Biochemist: The target is a carboxymuconolactone decarboxylase-like domain-containing protein, with this sequence: MTARTQLLDREVGKALSALSAAAKKGLGDPVLAELVMIRASQLNHCAFCLDMHLALARKNGEGEERLGLLAAWEEAADLYDGRERAALALTEAMTVLTEGFVPDEVYEEAAVHFDDGELAHLIGLITVINSWNRLMVSRRVPPGGYTP

The starting design is a 93-residue minibinder: DRERRRRRNQALLNDLILASLYFLSQLPDVDVDEFEDAVDDAEDLDDDEYLEAIRETFLALAERARARGDSNADVAVRHFRHYYNRVRRLMQQ

Predicted structure:
Amino acid sequence: MTARTQLLDREVGKALSALSAAAKKGLGDPVLAELVMIRASQLNHCAFCLDMHLALARKNGEGEERLGLLAAWEEAADLYDGRERAALALTEAMTVLTEGFVPDEVYEEAAVHFDDGELAHLIGLITVINSWNRLMVSRRVPPGGYTP
Amino acid sequence: DRERRRRRNQALLNDLILASLYFLSQLPDVDVDEFEDAVDDAEDLDDDEYLEAIRETFLALAERARARGDSNADVAVRHFRHYYNRVRRLMQQ
């Protein structure tokens, strides 16, 4: 896969970096943030982002069982608490948006587990990781951390 | 030819800059404006000097984050080094 070369990304990248920092700080839950970013990256098939967030999650102590089963979390629900499951459901709805939009029951369940400020930052985090996924995939940026 | 190589090196350096912005976005207290300013200041250097300026700036910012206790800094540096080394090798082809 060959990386693409359009330069207009630097200002966009800077803006996305600022949104990422704001969303992560405002959510205040780095374990959950990595699960959200991994799941979105899986759904968007972004190897660059997925490689990075798997490494970050492992550095922060995330277990291989939870990481390995995350792509099938609905069938492995006992591995994730209610707050995590609500965030994962919202991540899926907001990422595969045109297949169901954001159903009321998904949004309402998130509102049970996240106060208004947390929910706003969770939505911001899902938005920014989806934006990064699209930027990296459209430019064919390869994963950087893989070593055979 | 020289123009084709220059365009290719420019593309590789821009990919490294984009990846660097992504890695720095995982370090919430890092000022990405500082990275962008240093990259802008260095962009007229030759390709090897520009590459080195990107590396020096990234590593300095990541080290400050690590010194402040950001546990993500070591992961960001590891990923940056993989990308930096890839770009450097491809520029030398």

Where does it sit?

Structural biologist: Every structure and binding outcome here is computed, and none is measured. The binder's helix 1 lies along a hydrophobic patch that includes the target's Phe48, Met52, Trp132 and Met136. Helix 2 presents acidic side chains to the target's Arg10 and Lys14. Helix 4 runs past the target's Asp51 and Lys59 and its loop from Val141 to Gly145.

Biochemist: What happens with Ser25Gly and His82Tyr in the binder?

Structural biologist: The variant ranks better and becomes the working design. In helix 1, Ser25 rested against the target's Ser17, whereas glycine makes backbone hydrogen bonds with Ser17 and Ala21. In helix 4, His82 lay against the target's Gly145, and tyrosine covers Gly144 too. Glycine may let the helices approach closely, and a broad ring suits exposed loop backbone, but the two contributions can't be separated.

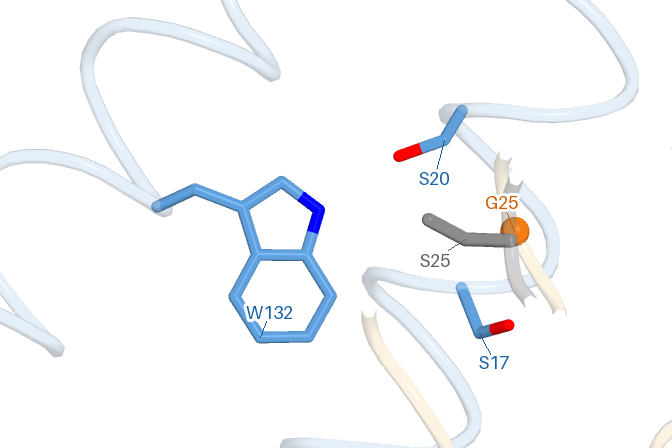
Ser25Gly is shown near the target's Ser17, Ser20 and Trp132, with the old side chain gray, the new one orange and target residues blue. Each close-up shows one of several predicted models, with close polar atoms joined by dashes; some don't hold up in repeat predictions, and the text doesn't count them.

Biochemist: And Asn14Ser, in helix 1?

Structural biologist: It ranks about the same, so Asn14 stays. Asparagine only grazes the target's Gln6 and Leu8, and serine just brushes Leu8. There seems to be little to lose in this swap.

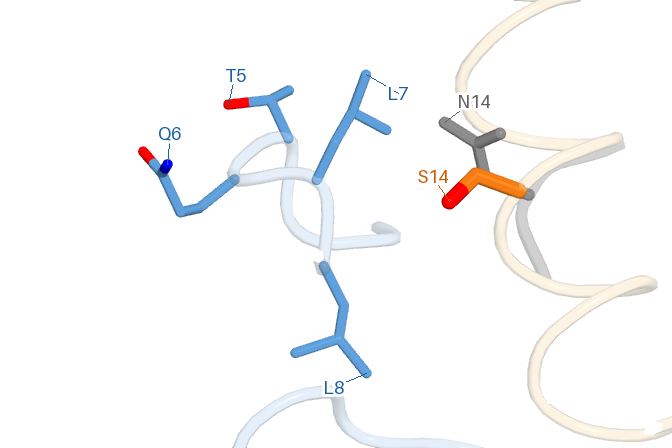
Asn14Ser is shown with the target's Thr5, Gln6, Leu7 and Leu8.

Biochemist: How does His79Lys fare in helix 4?

Structural biologist: This one ranks better, and the working design takes it on. Histidine leaned on the target's Met52. Lysine keeps that contact, forms a salt bridge with Asp51 and hydrogen-bonds to the backbone of Gly144 and Gly145. Its long, positively charged side chain can reach both a carboxylate and backbone carbonyls, which probably explains the gain.

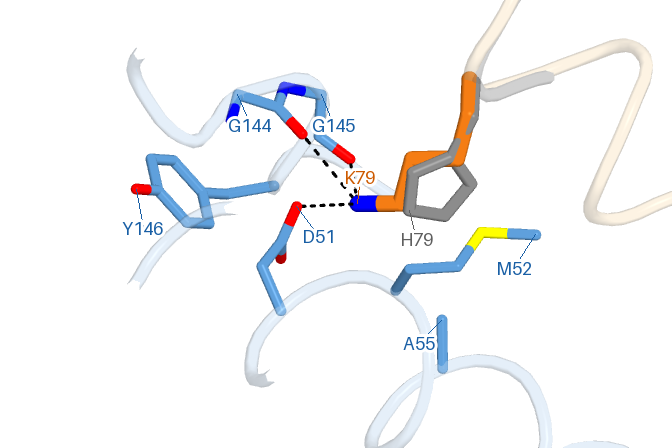
His79Lys is shown with the target's Asp51, Met52, Gly144 and Gly145.

Biochemist: What about Gln10Met, Ala11Tyr, Leu18Ile and Gly25Arg together?

Structural biologist: That helix 1 combination ranks worse and is dropped. Neither residue at position 10 engages the target steadily, while Tyr11 adds the target's Leu7 to alanine's contact with Thr5. Leu18 reached the target's Leu8, Trp132, Leu135 and Met136, but isoleucine retains only Leu8. Arg25 lies against Ser17 without glycine's backbone bonds, and the binder's Leu21 loses its hold on Gly13 and Ser17. Either branching at 18 or bulk at 25 could be responsible.

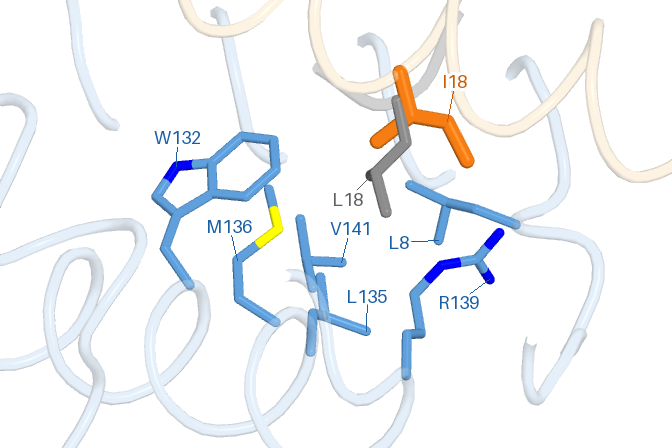
Leu18Ile is shown with the target's Leu8, Trp132, Leu135 and Met136.

Biochemist: What does Tyr22Gln do?

Structural biologist: It ranks worse, so tyrosine stays. From helix 1, the ring nestles among the target's Phe48, Cys49, Met52, His53, Trp132 and Met136, with a hydrogen bond to His53. Glutamine loses Cys49 and His53, and the binder's Val75 and Lys79 come away from Met52. A smaller, polar side chain may fill this largely hydrophobic pocket less well.

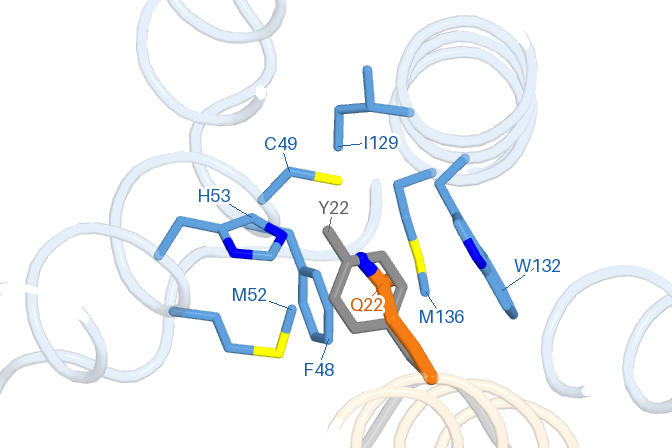
Tyr22Gln is shown among the target's Phe48, Cys49, Met52, His53, Trp132 and Met136.

Biochemist: Suppose we combine Ala19Ile, Val32Leu, Val39Ala and Glu43Asp?

Structural biologist: The result ranks better, and all four edits enter the working design. In helix 1, Ile19 adds the target's Val141 to alanine's contact with Phe48. In helix 2, Leu32 extends over the target's Lys14, Ser17 and Ala18, where valine met only Lys14. Ala39 still touches the target's Arg10, and Asp43 preserves the salt bridge to it. The binder's Tyr50 gains a hydrogen bond to Arg10, while its Glu36 switches from Arg10 to Lys14. Extra hydrophobic coverage is a plausible cause, though no edit is isolated.

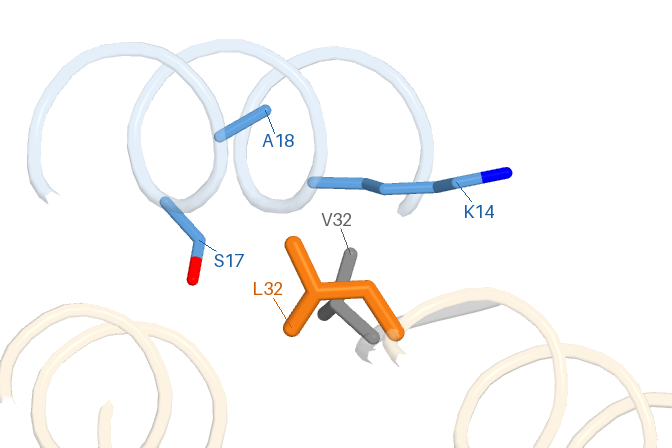
Val32Leu is shown with the target's Lys14, Ser17 and Ala18.

Biochemist: How do Asp15Tyr, Gly25Lys, Arg78Asn and Arg86Leu turn out?

Structural biologist: They rank far worse, and none is kept. Tyr15 trades a salt bridge with the target's Arg139 for contacts with Ala3, Thr5 and Val141. Lys25 replaces glycine's backbone bond to Ser17 with side-chain contacts to Ser17, Ser20 and Trp132, bringing a positive charge near the target's Lys24. The binder's Leu21 loses contacts, much as it did with Arg25, which suggests crowding. In helix 4, Asn78 keeps arginine's bond to the target's Gly145, but Leu86 gives up Pro142. The damage may have several sources.

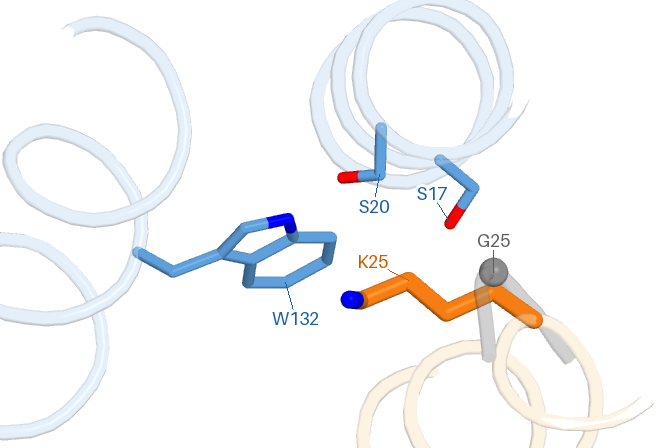
Gly25Lys is shown with the target's Ser17, Ser20 and Trp132.

Biochemist: And Tyr83Trp, in helix 4?

Structural biologist: Tryptophan ranks worse, leaving Tyr83 in place. Tyrosine touches the target's Phe48 and hydrogen-bonds to the backbone of Pro142 and Gly144. Tryptophan lies against all of these and Val141 but makes neither bond, and the binder's Ile19 loses Val141. The hydroxyl apparently offers more here than a larger ring does.

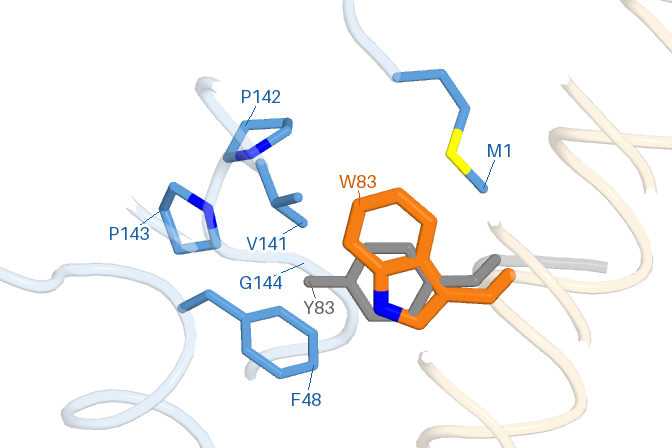
Tyr83Trp is shown with the target's Phe48, Val141, Pro142 and Gly144.

Biochemist: What if Lys79His and Tyr82His restore both starting histidines?

Structural biologist: That variant ranks worse and is set aside. His79 still touches the target's Met52, but the Asp51 salt bridge becomes a hydrogen bond and the bonds to the loop backbone disappear. His82 covers Gly144 without tyrosine's reach to Gly145. This fits the earlier gain from lysine alone, but doesn't reveal the share of position 82.

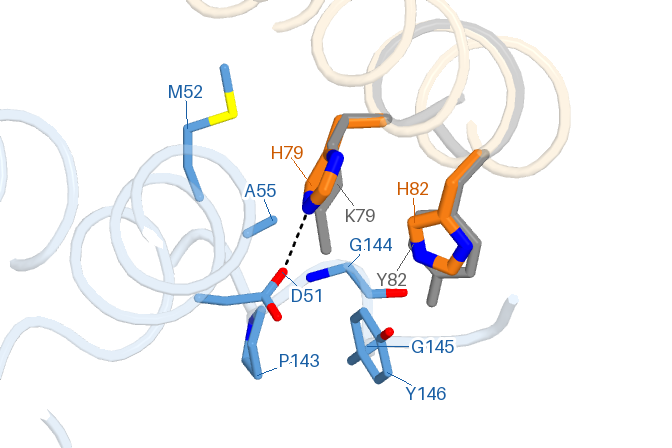
Lys79His and Tyr82His are shown with the target's Asp51, Met52, Gly144 and Gly145.

Biochemist: How does Tyr22Gln do on the current working design?

Structural biologist: Here it ranks about level, and Tyr22 is retained. Glutamine keeps the target's Met52, Trp132 and Met136 but loses Phe48, Cys49 and His53. The contacts don't explain why this costs less than before. Tyrosine's advantage may depend on the surrounding design.

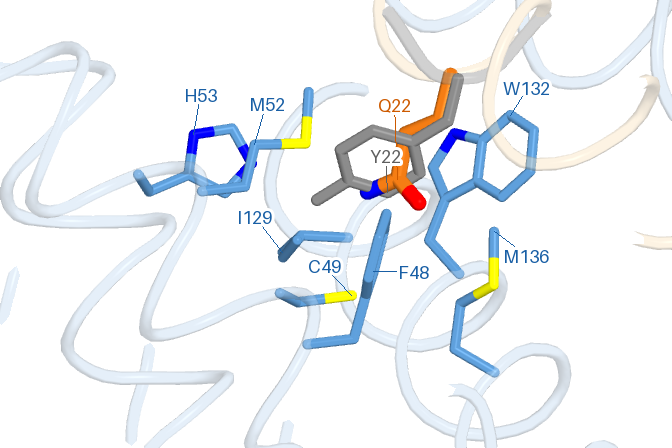
Tyr22Gln is shown with the target's Phe48, Met52, His53, Trp132 and Met136.

Biochemist: What comes of Asp40Asn with Asn72Asp?

Structural biologist: The ranking is essentially unchanged, so neither is adopted. In helix 2, Asn40 turns a salt bridge with the target's Arg10 into a hydrogen bond. In helix 4, Asp72 stays against the target's Leu56 and exchanges a hydrogen bond to Asn60 for salt bridges with Lys24 and Lys59. It also sits near the target's negative Glu34, and the binder's Asp74 loses its own bridge to Lys59. Gains and losses may cancel.

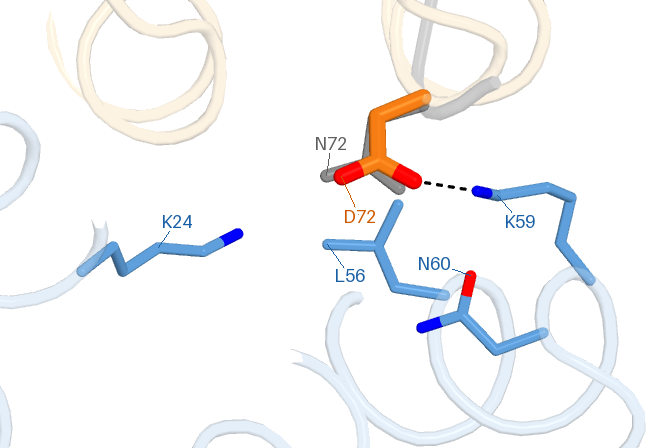
Asn72Asp is shown with the target's Lys24, Leu56, Lys59 and Asn60.

Biochemist: And Leu18His, in helix 1?

Structural biologist: Histidine ranks worse, so leucine remains. In this working design Leu18 touches only the target's Leu8, and histidine adds Trp132, so lost contact is not the explanation. A polar ring may simply be a poor match for these hydrophobic surroundings.

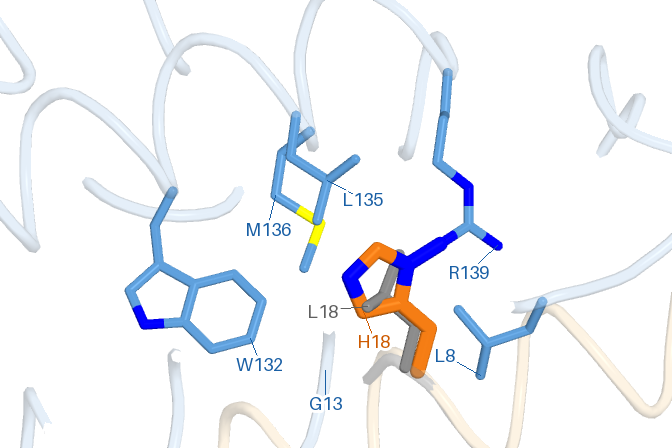
Leu18His is shown with the target's Leu8, Trp132, Leu135 and Met136.

Biochemist: Where do Leu32Asp and Tyr82Asn land?

Structural biologist: The pair ranks far worse and is discarded. Asp32 hydrogen-bonds to the target's Ser17 but gives up leucine's spread across Lys14, Ser17 and Ala18. Asn82 only skims the target's Gly145, where tyrosine covered both loop glycines. Each edit replaces a broad surface with a short polar group, so either or both could account for the drop.

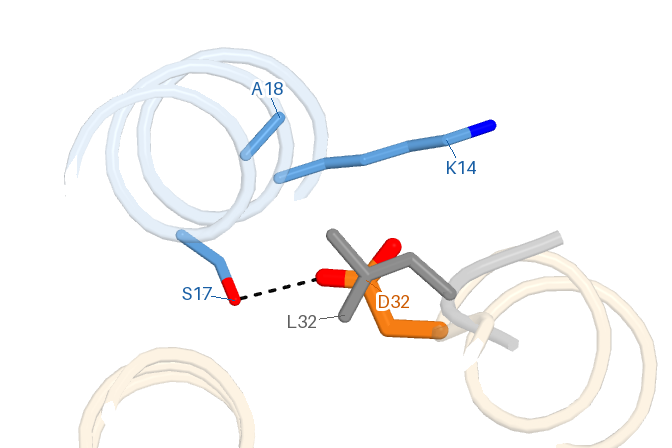
Leu32Asp is shown with the target's Lys14, Ser17 and Ala18.

Biochemist: What about Ala39Met and Ser71Thr?

Structural biologist: They rank no differently to speak of, and the working design stands. Methionine touches the target's Arg10 as alanine did. In the loop before helix 4, threonine preserves serine's hydrogen bond to the target's Asn60. The binder's Glu36 swings from Lys14 back to Arg10, seemingly an even exchange.

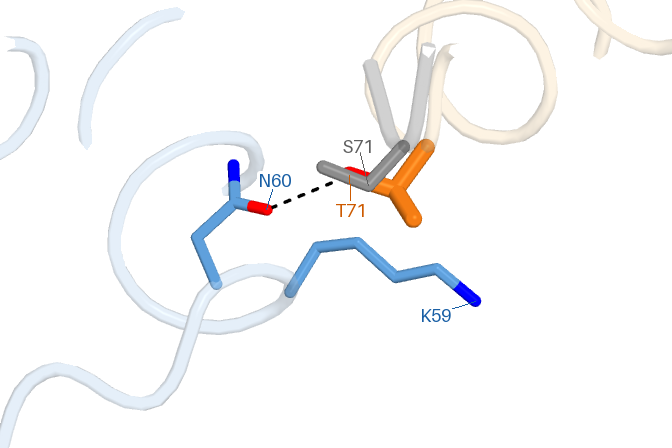
Ser71Thr is shown with the target's Lys59 and Asn60.

Biochemist: And Ser71Val with Lys79His?

Structural biologist: Together they rank worse, so both are left out. Valine has no hydroxyl for the target's Asn60 and leans on Lys59 instead. His79 keeps Met52 and Gly145 but loses the Asp51 salt bridge and the bond to Gly144. Histidine has trailed lysine in each comparison, so valine's own effect is uncertain.

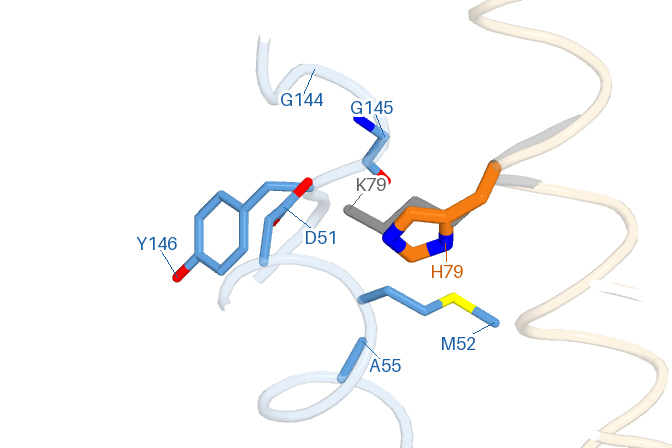
Lys79His is shown with the target's Asp51, Met52, Gly144 and Gly145.

Biochemist: Which design comes out on top overall?

Structural biologist: The working design carrying Ala19Ile, Ser25Gly, Val32Leu, Val39Ala, Glu43Asp, His79Lys and His82Tyr. It ranks far better than the start, and its interface is predicted with confidence. Its sequence is: DRERRRRRNQALLNDLILISLYFLGQLPDVDLDEFEDAADDADDLDDDEYLEAIRETFLALAERARARGDSNADVAVRKFRYYYNRVRRLMQQ

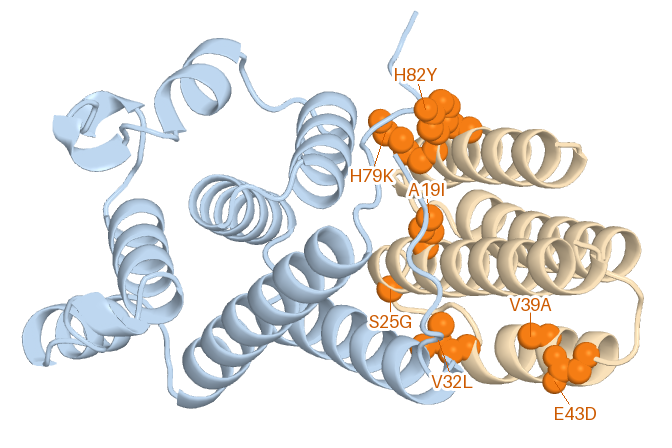
The whole final complex is shown with the target pale blue, the binder pale orange and the side chains that differ from the start as orange spheres.

Biochemist: So what does this target want from a binder?

Structural biologist: The predictions favor hydrophobic coverage bordered by well-placed polar groups. The clearest preferences, from single edits, are for the binder's Lys79 between the target's Asp51 and glycine loop, Tyr83 bonding to that loop, and Leu18 beside Leu8. Tyr22 fills the central pocket, though glutamine matches it in one setting.

Combined edits support, less directly, glycine at binder position 25, hydrophobic side chains at 19 and 32, and tyrosine at 82. The favored design also keeps acidic residues facing the target's Arg10, Lys14 and Arg139, while binder positions 14, 39, 40, 71 and 72 tolerate some change.

The predictions argue against histidine at 18 or 79 and tryptophan at 83. More tentatively, they disfavor long, positive side chains at 25 and short, polar ones at 32 and 82.